The target is a helix-turn-helix transcriptional regulator from Pseudonocardiaceae.

Target sequence: MADGGERPAQVEQETEHPHDTEDLVRLVSLIRSEQGWTQAKLAEAAGVPEAEIARFEAAEIVPAKPMAMRLLEALGRVEPGLF

Starting minibinder sequence: EDYLVDYIARELIKRGLSPEGARKIARIVARMIRGGDRLSRKERRELMDELIDALKSENRRRGISPEEFRDIVAFIIVVFLKLDPIFIRFLRNN

This is the structural model for those sequences.
Amino acid sequence: MADGGERPAQVEQETEHPHDTEDLVRLVSLIRSEQGWTQAKLAEAAGVPEAEIARFEAAEIVPAKPMAMRLLEALGRVEPGLF
Amino acid sequence: EDYLVDYIARELIKRGLSPEGARKIARIVARMIRGGDRLSRKERRELMDELIDALKSENRRRGISPEEFRDIVAFIIVVFLKLDPIFIRFLRNN
Repeated sequence: MADGGERPAQVEQETEHPHDTEDLVRLVSLIRSEQGWTQAKLAEAAGVPEAEIARFEAAEIVPAKPMAMRLLEALGRVEPGLF
Repeated sequence: EDYLVDYIARELIKRGLSPEGARKIARIVARMIRGGDRLSRKERRELMDELIDALKSENRRRGISPEEFRDIVAFIIVVFLKLDPIFIRFLRNN
């Protein structure tokens, strides 16, 4: 029985949470612009394809948690023990 | 007493903001966190505009290094992304 008929897409029924994505986009773009970084430089530093950065900054995708953490690590030191 | 505002402000001061600027920014961040989905799109946009203006103002006024500014904004992003419902409930009850 290799029937895995259910797709993860249905698990993503909250297809649009644009306020969380908009907040993240605005803050990441703020840091990137203040640093003078291109999207390519952020992509290289974060280990994420440049096309993904472009789609992210256009608010065309909701980043998965691993991508968001990579962006944070690339943009600055995060001290997780304070949470 | 507002533990969330106090916590965020202390962390921002550590990262280079003035005490006055840190508390102003912490209040905005806390309002956005506590409002969550109950905030209208207009209200969230206005709060984010205030936050960004305050960050830019502190950056220019204090002469914060690029690294310090990055650390400040990254902390705010972590607060927005790492606040799960359990953590938020805990902070609100203290």

Every structure here, like every rise or fall in binding, is a computational prediction that has not been checked by experiment.

What happens with M48Y in the starting binder? M48, on its third helix, lies against the target's D23, R26 and L27.

Prediction: The variant is predicted to bind much more weakly, and it cannot be placed reliably on the target. Tyrosine's rigid ring may be too bulky for a space that flexible methionine can thread through. The starting sequence remains the working design, the one each new substitution is made on and compared with.

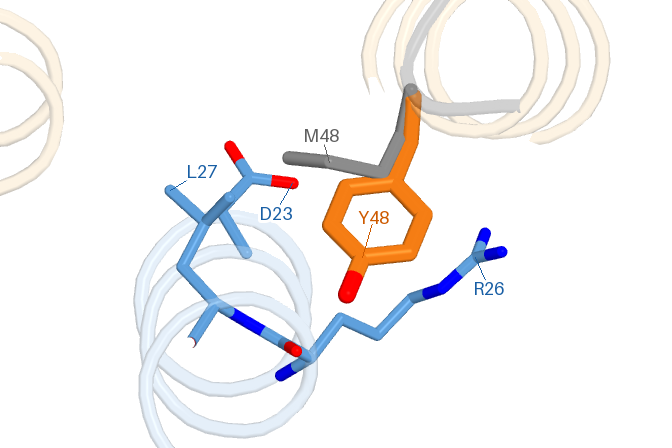
M48Y laid onto the earlier design's pose, with the old side chain gray, the new one orange and the target's D23, R26 and L27 blue. The close-ups each come from a single predicted structure, whose polar contacts are dashed; the text goes by what most predictions agree on, which may be fewer bonds.

How does R70H fare? R70, on the binder's fourth helix, touches the target's I31, Q35, L75 and G76 and hydrogen bonds to the backbone of L75.

Prediction: The two designs score about the same. Histidine keeps only the contacts with I31 and Q35, and the binder's P66 loses its backbone hydrogen bond to Q35. Meanwhile the binder's I86 and R89 engage the target's D20, which may compensate. The working design keeps arginine.

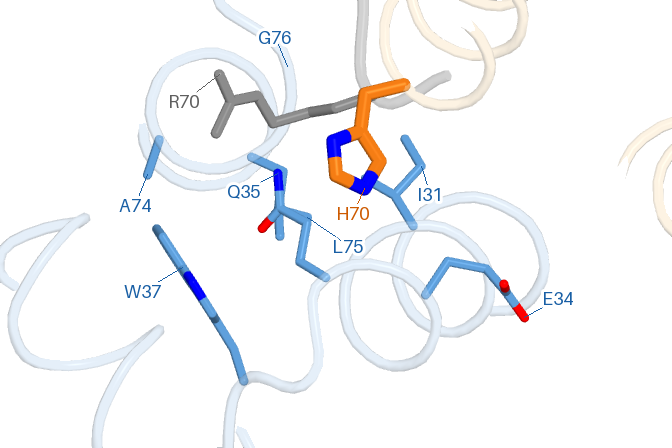
R70H among target residues including I31, Q35, L75 and G76.

What does F75D do? This phenylalanine also belongs to the binder's fourth helix, but has no consistent contact with the target.

Prediction: It underperforms in silico, leaving the bound arrangement uncertain. Interface contacts do not explain the loss. Perhaps the ring supports the binder's own fold in a way that a small, charged aspartate cannot.

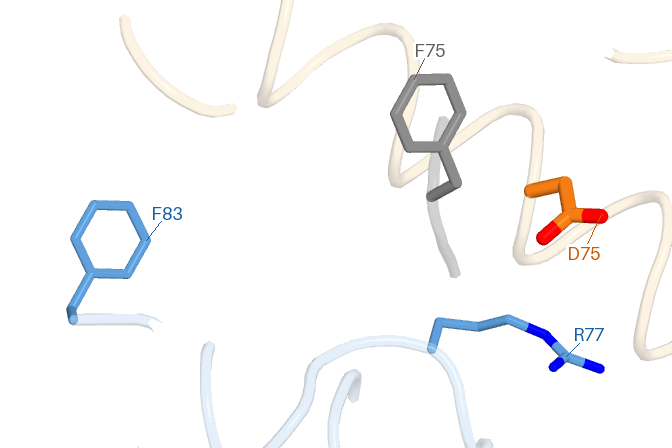
F75D shown with the target's R77 and F83.

What about D49P, on the binder's third helix? The aspartate there forms a salt bridge with the target's R26.

Prediction: Proline is predicted to weaken binding, and no dependable model of the complex emerges. It has no charge to pair with arginine and lacks the backbone hydrogen that helps hold a helix together. Either could contribute.

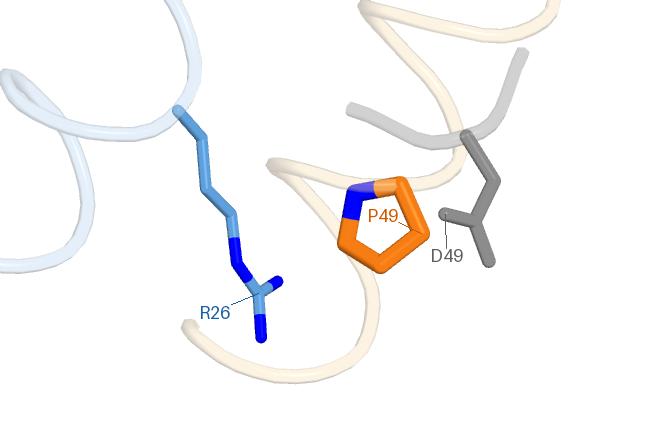
D49P beside the target's R26.

How does D49E compare? Here the aspartate paired with the target's R26 gives way to an acid one carbon longer.

Prediction: Modelled binding is essentially unchanged. Glutamate preserves the salt bridge, suggesting that charge counts for more than exact length. Elsewhere, the binder's R41 hydrogen bonds to the target's H19 and its I86 meets the target's D20, but its D84 comes close to the like-charged D23 of the target. The substitution is not carried forward.

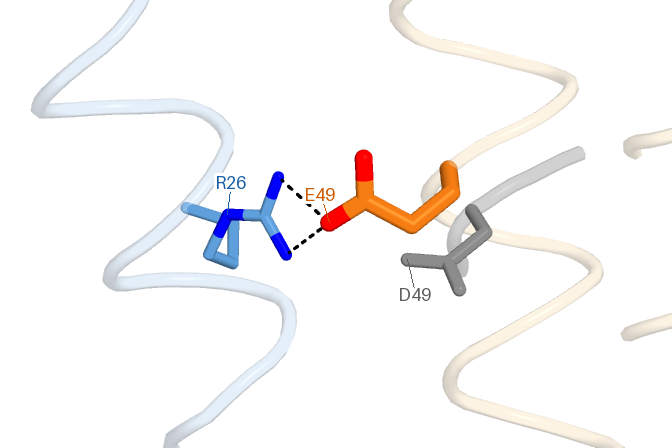
D49E with the target's R26 alongside.

What comes of E1S, at the binder's N terminus? The glutamate sits in a loop and has no regular partner on the target.

Prediction: This step brings a predicted gain, and E1S enters the working design. Serine makes no lasting target contact either. The binder's I86 now rests on the target's D20, but that also happened with R70H and D49E without a net benefit, so the contacts leave the gain unexplained.

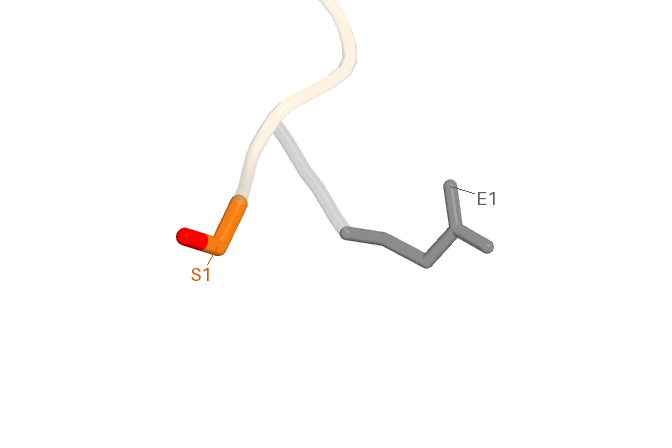
E1S with the old binder laid onto the new pose and no target residue near enough to draw.

What if the substitution is D49W? It puts a large aromatic side chain in place of the binder's acidic partner for the target's R26.

Prediction: The variant scores far below the working design and has no trustworthy placement on the target. Since glutamate is tolerated here while proline and tryptophan are not, the simplest inference is that R26 favors a negative charge opposite it.

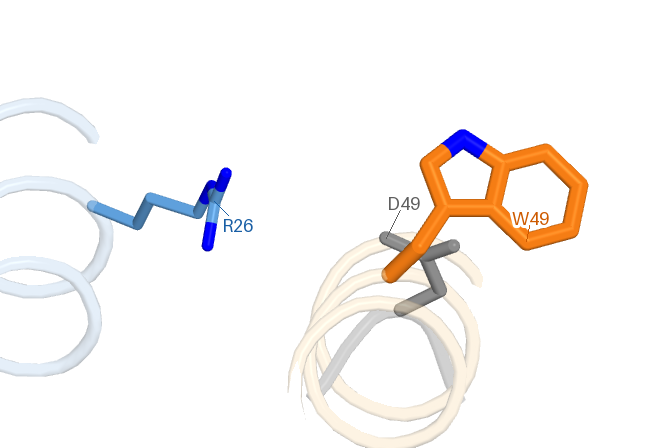
D49W next to the target's R26.

How does the binder respond to N94L, at its C terminus? This loop asparagine rests against the target's A64.

Prediction: Binding is predicted to weaken. Leucine finds no stable contact, and the binder shifts, separating its I86 from the target's D20 and its F87 from the target's D23 and L24. The cost may come from that wider movement as much as from the terminal contact itself.

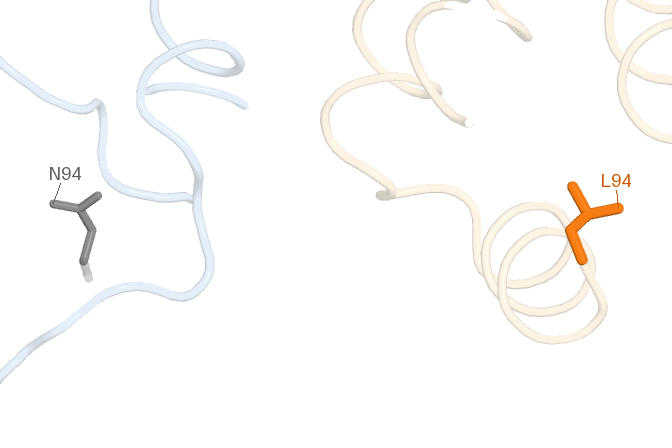
N94L with the old binder superimposed on the new pose and no target residue within drawing range.

What is the effect of F90N, on the binder's fifth helix? The phenylalanine spreads across the target's T21, L24, V62 and P63.

Prediction: The variant comes out roughly level with the working design and is not adopted. Asparagine leaves that patch and touches the target's D20 instead. The contacts do not show why losing the ring costs so little, a reminder that a well-packed residue is not always essential.

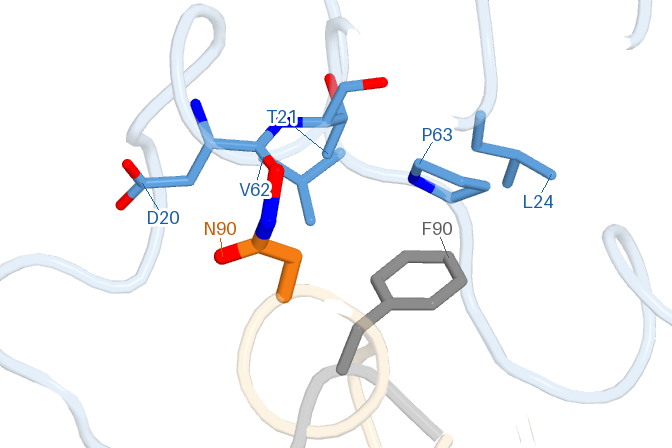
F90N with the target's D20, T21, L24, V62 and P63.

Where does M48V land? Valine is shorter than the methionine that lies along the target's D23, R26 and L27.

Prediction: The result is a large predicted loss, with no convincing bound structure. Valine probably lacks the reach, and its branching near the backbone suits a helix poorly. With tyrosine also faring badly, the site appears to favor a long, flexible, unbranched side chain.

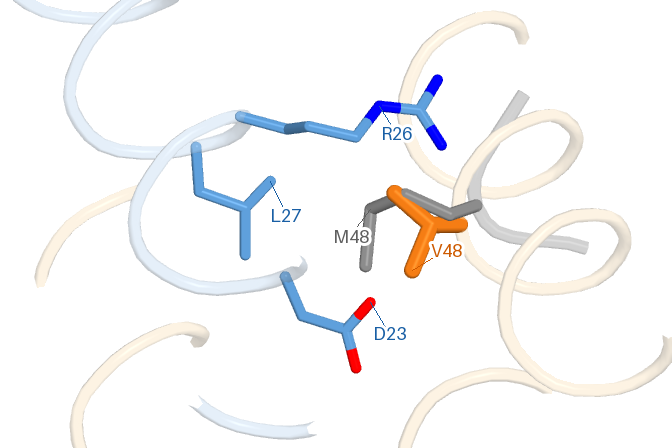
M48V facing the target's D23, R26 and L27.

What follows from R89V? This arginine on the binder's fifth helix makes a salt bridge with the target's D20.

Prediction: The variant scores below the working design. Valine makes no persistent contact, and the binder changes position. Its R41 leaves the target's H19, its V78 leaves the target's L82, and its R70 loses the hydrogen bond to the target's L75 backbone. The charge pair may help set the orientation of the whole binder.

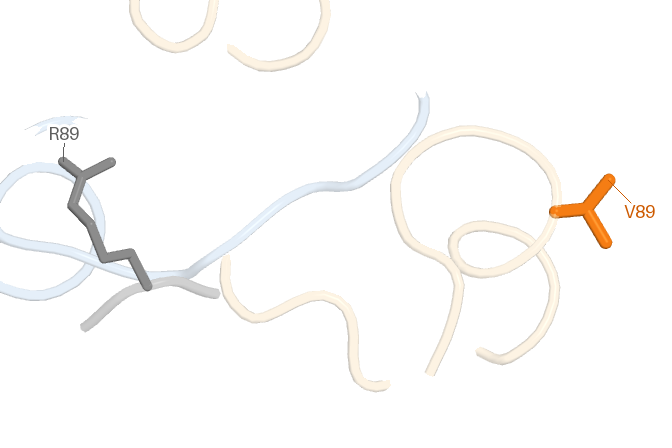
R89V with the old binder overlaid on the new pose and no target residue close enough to appear.

How does R70Q turn out? The binder's arginine touches the target's I31, Q35, L75 and G76 and donates a hydrogen bond to the L75 backbone.

Prediction: Glutamine underperforms in silico. It still meets I31, Q35 and L75, but loses G76 and hydrogen bonds to Q35 instead of the backbone. Histidine gives up G76 and that backbone bond too, at no apparent cost, so those losses alone do not account for the result.

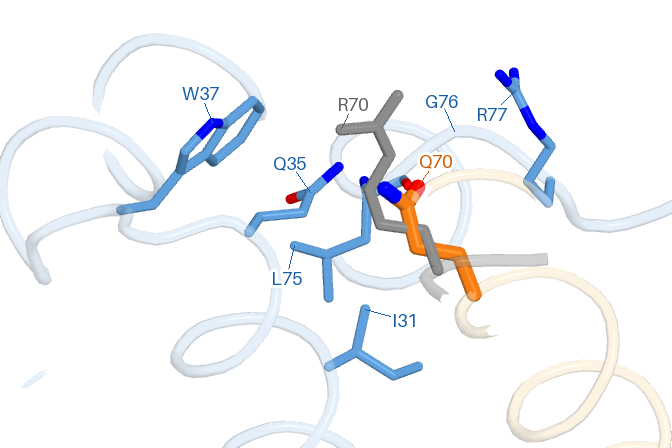
R70Q surrounded by target residues including I31, Q35, L75 and G76.

What does L55R do to the complex? The leucine, on the binder's third helix, leans on the target's L30.

Prediction: Arginine is predicted to weaken binding greatly, and the binder's position becomes uncertain. Two leucines make a natural nonpolar pair. Replacing one with arginine probably forces a charge into a place where it loses water and gains too little in return.

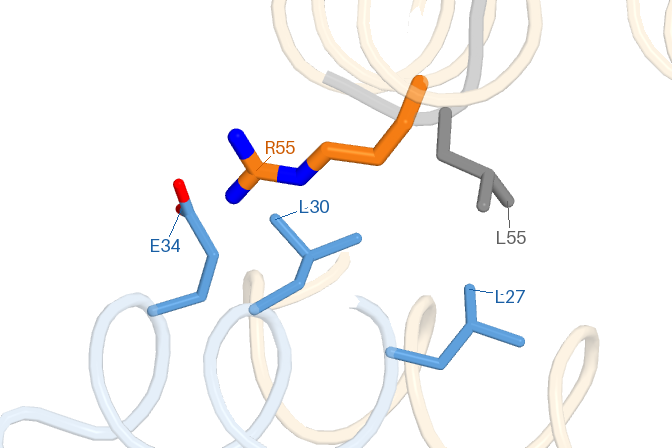
L55R laid onto the earlier design's pose, with the target's L27, L30 and E34.

And N59K, about a turn further along the same helix? The binder's asparagine hydrogen bonds to the target's E34.

Prediction: This variant is predicted to bind more tightly, so N59K joins E1S in the working design. Lysine lies against E34 and forms a salt bridge with it, while the binder's R89 picks up a contact with the target's H17. Turning a neutral hydrogen bond into a pairing of opposite charges is the likely benefit.

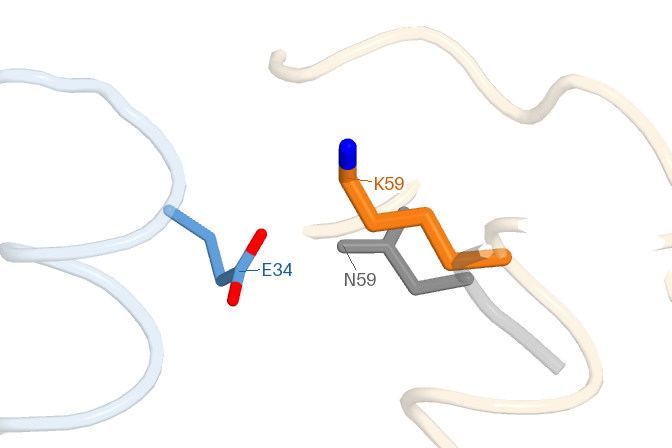
N59K opposite the target's E34.

What happens when F69Y adds a hydroxyl group on the binder's fourth helix? The phenylalanine ring sits against the target's L30 and E34.

Prediction: The variant underperforms by a wide margin in silico. Tyrosine touches the same residues, but the binder's K59 no longer lies against the target's E34, and its R89 parts from the target's H17. The hydroxyl may crowd the area around E34 or be buried without a partner, though the contact changes look modest for so large a drop.

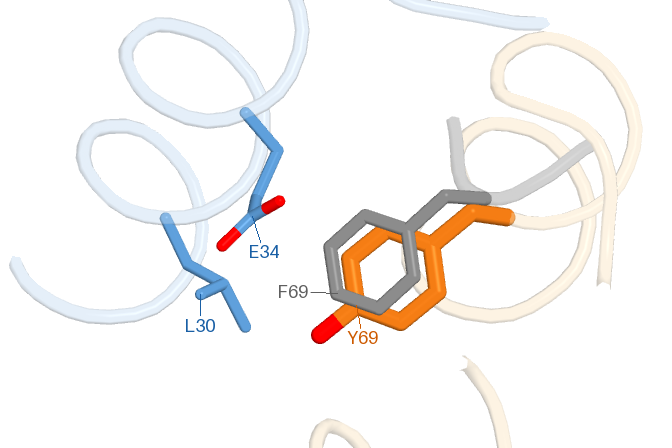
F69Y with the target's L30 and E34.

How does the charge reversal E67K play out? This glutamate on the binder's fourth helix only grazes the target's Q35.

Prediction: It scores far below the working design. Lysine has no lasting target contact, and the binder's P66 loses its backbone hydrogen bond to Q35. The binder's V78 and R89 also lose touch with the target's V78 and H17, respectively. One possible cause lies within the binder, since acidic residues tend to stabilize the beginning of a helix and basic ones do not.

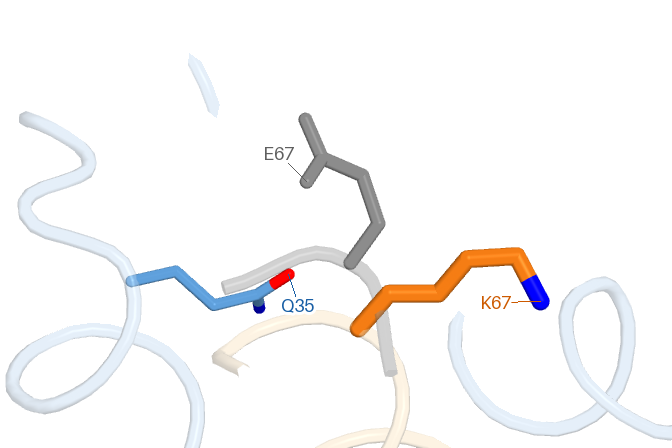
E67K near the target's Q35.

What does A74L bring? The small alanine, also on the binder's fourth helix, just brushes the target's I31 and G76.

Prediction: Leucine outperforms alanine in silico and is carried forward with E1S and N59K. It settles against the target's I31, L75 and G76, probably filling nonpolar space that alanine leaves open. The gain comes even though the binder's R70, V78 and K82 lose contact with the target's G76, V78 and F83, respectively.

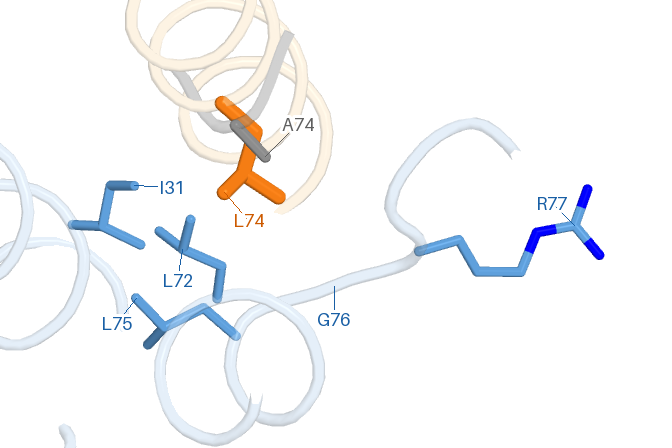
A74L amid the target's I31, L72, L75, G76 and R77.

How does I77M do, one turn along that helix? The binder's isoleucine nestles against the target's L27 and L72.

Prediction: Methionine is predicted to bind much more weakly. It reaches both leucines, and the binder's L81 gains a contact with L72, but the binder's K56 and R89 come away from the target's L30 and H17, respectively. Touching the same residues need not mean fitting equally well, and the site may prefer isoleucine's stiffer, branched shape.

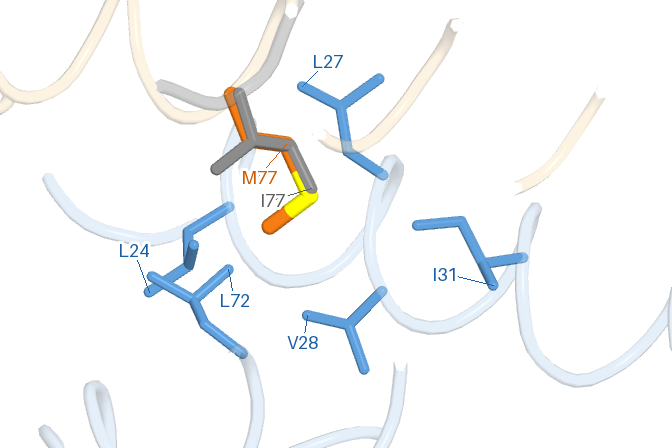
I77M with the target's L24, L27, V28, I31 and L72.

The best design of the series combines E1S, N59K and A74L, and is predicted to bind far more tightly than the starting binder.

Final sequence: SDYLVDYIARELIKRGLSPEGARKIARIVARMIRGGDRLSRKERRELMDELIDALKSEKRRRGISPEEFRDIVLFIIVVFLKLDPIFIRFLRNN

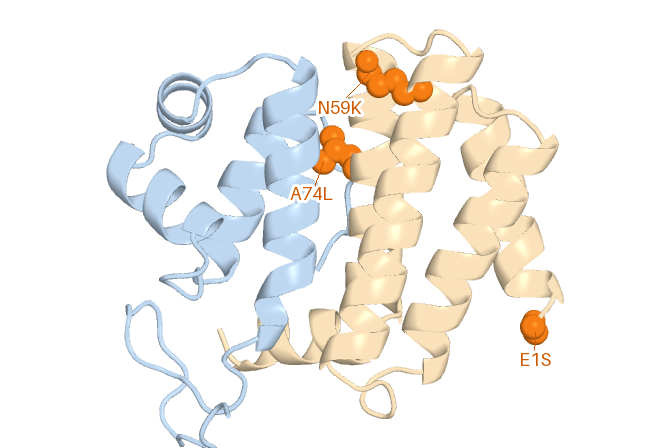
The whole final complex, with the target pale blue, the binder pale orange and the side chains that differ from the start as orange spheres.

For this target, the predictions favor a closely fitted nonpolar center, with the binder's third and fourth helices covering the target's L27, L30, I31, L72 and L75. On the binder, that means flexible methionine at 48, leucine at 55, phenylalanine at 69, leucine in preference to alanine at 74, and branched isoleucine at 77. Its I52, V73 and F80 share this surface, although no step tests them.

Around that center, the predictions favor complementary charges: an acid at binder position 49 for the target's R26, lysine at 59 for the target's E34, and arginine at 89 for the target's D20. Binder position 70 accepts arginine or histidine more readily than glutamine, and position 90 tolerates asparagine. Where the binder has little or no target contact, serine at 1, glutamate at 67, phenylalanine at 75 and asparagine at 94 are preferred to the alternatives tried, for less certain reasons.

The changes the predictions advise against are removing those salt bridges, putting proline in the third helix, placing a charge at binder position 55, and assuming that one hydrophobic side chain can stand in for another at 48, 69 or 77.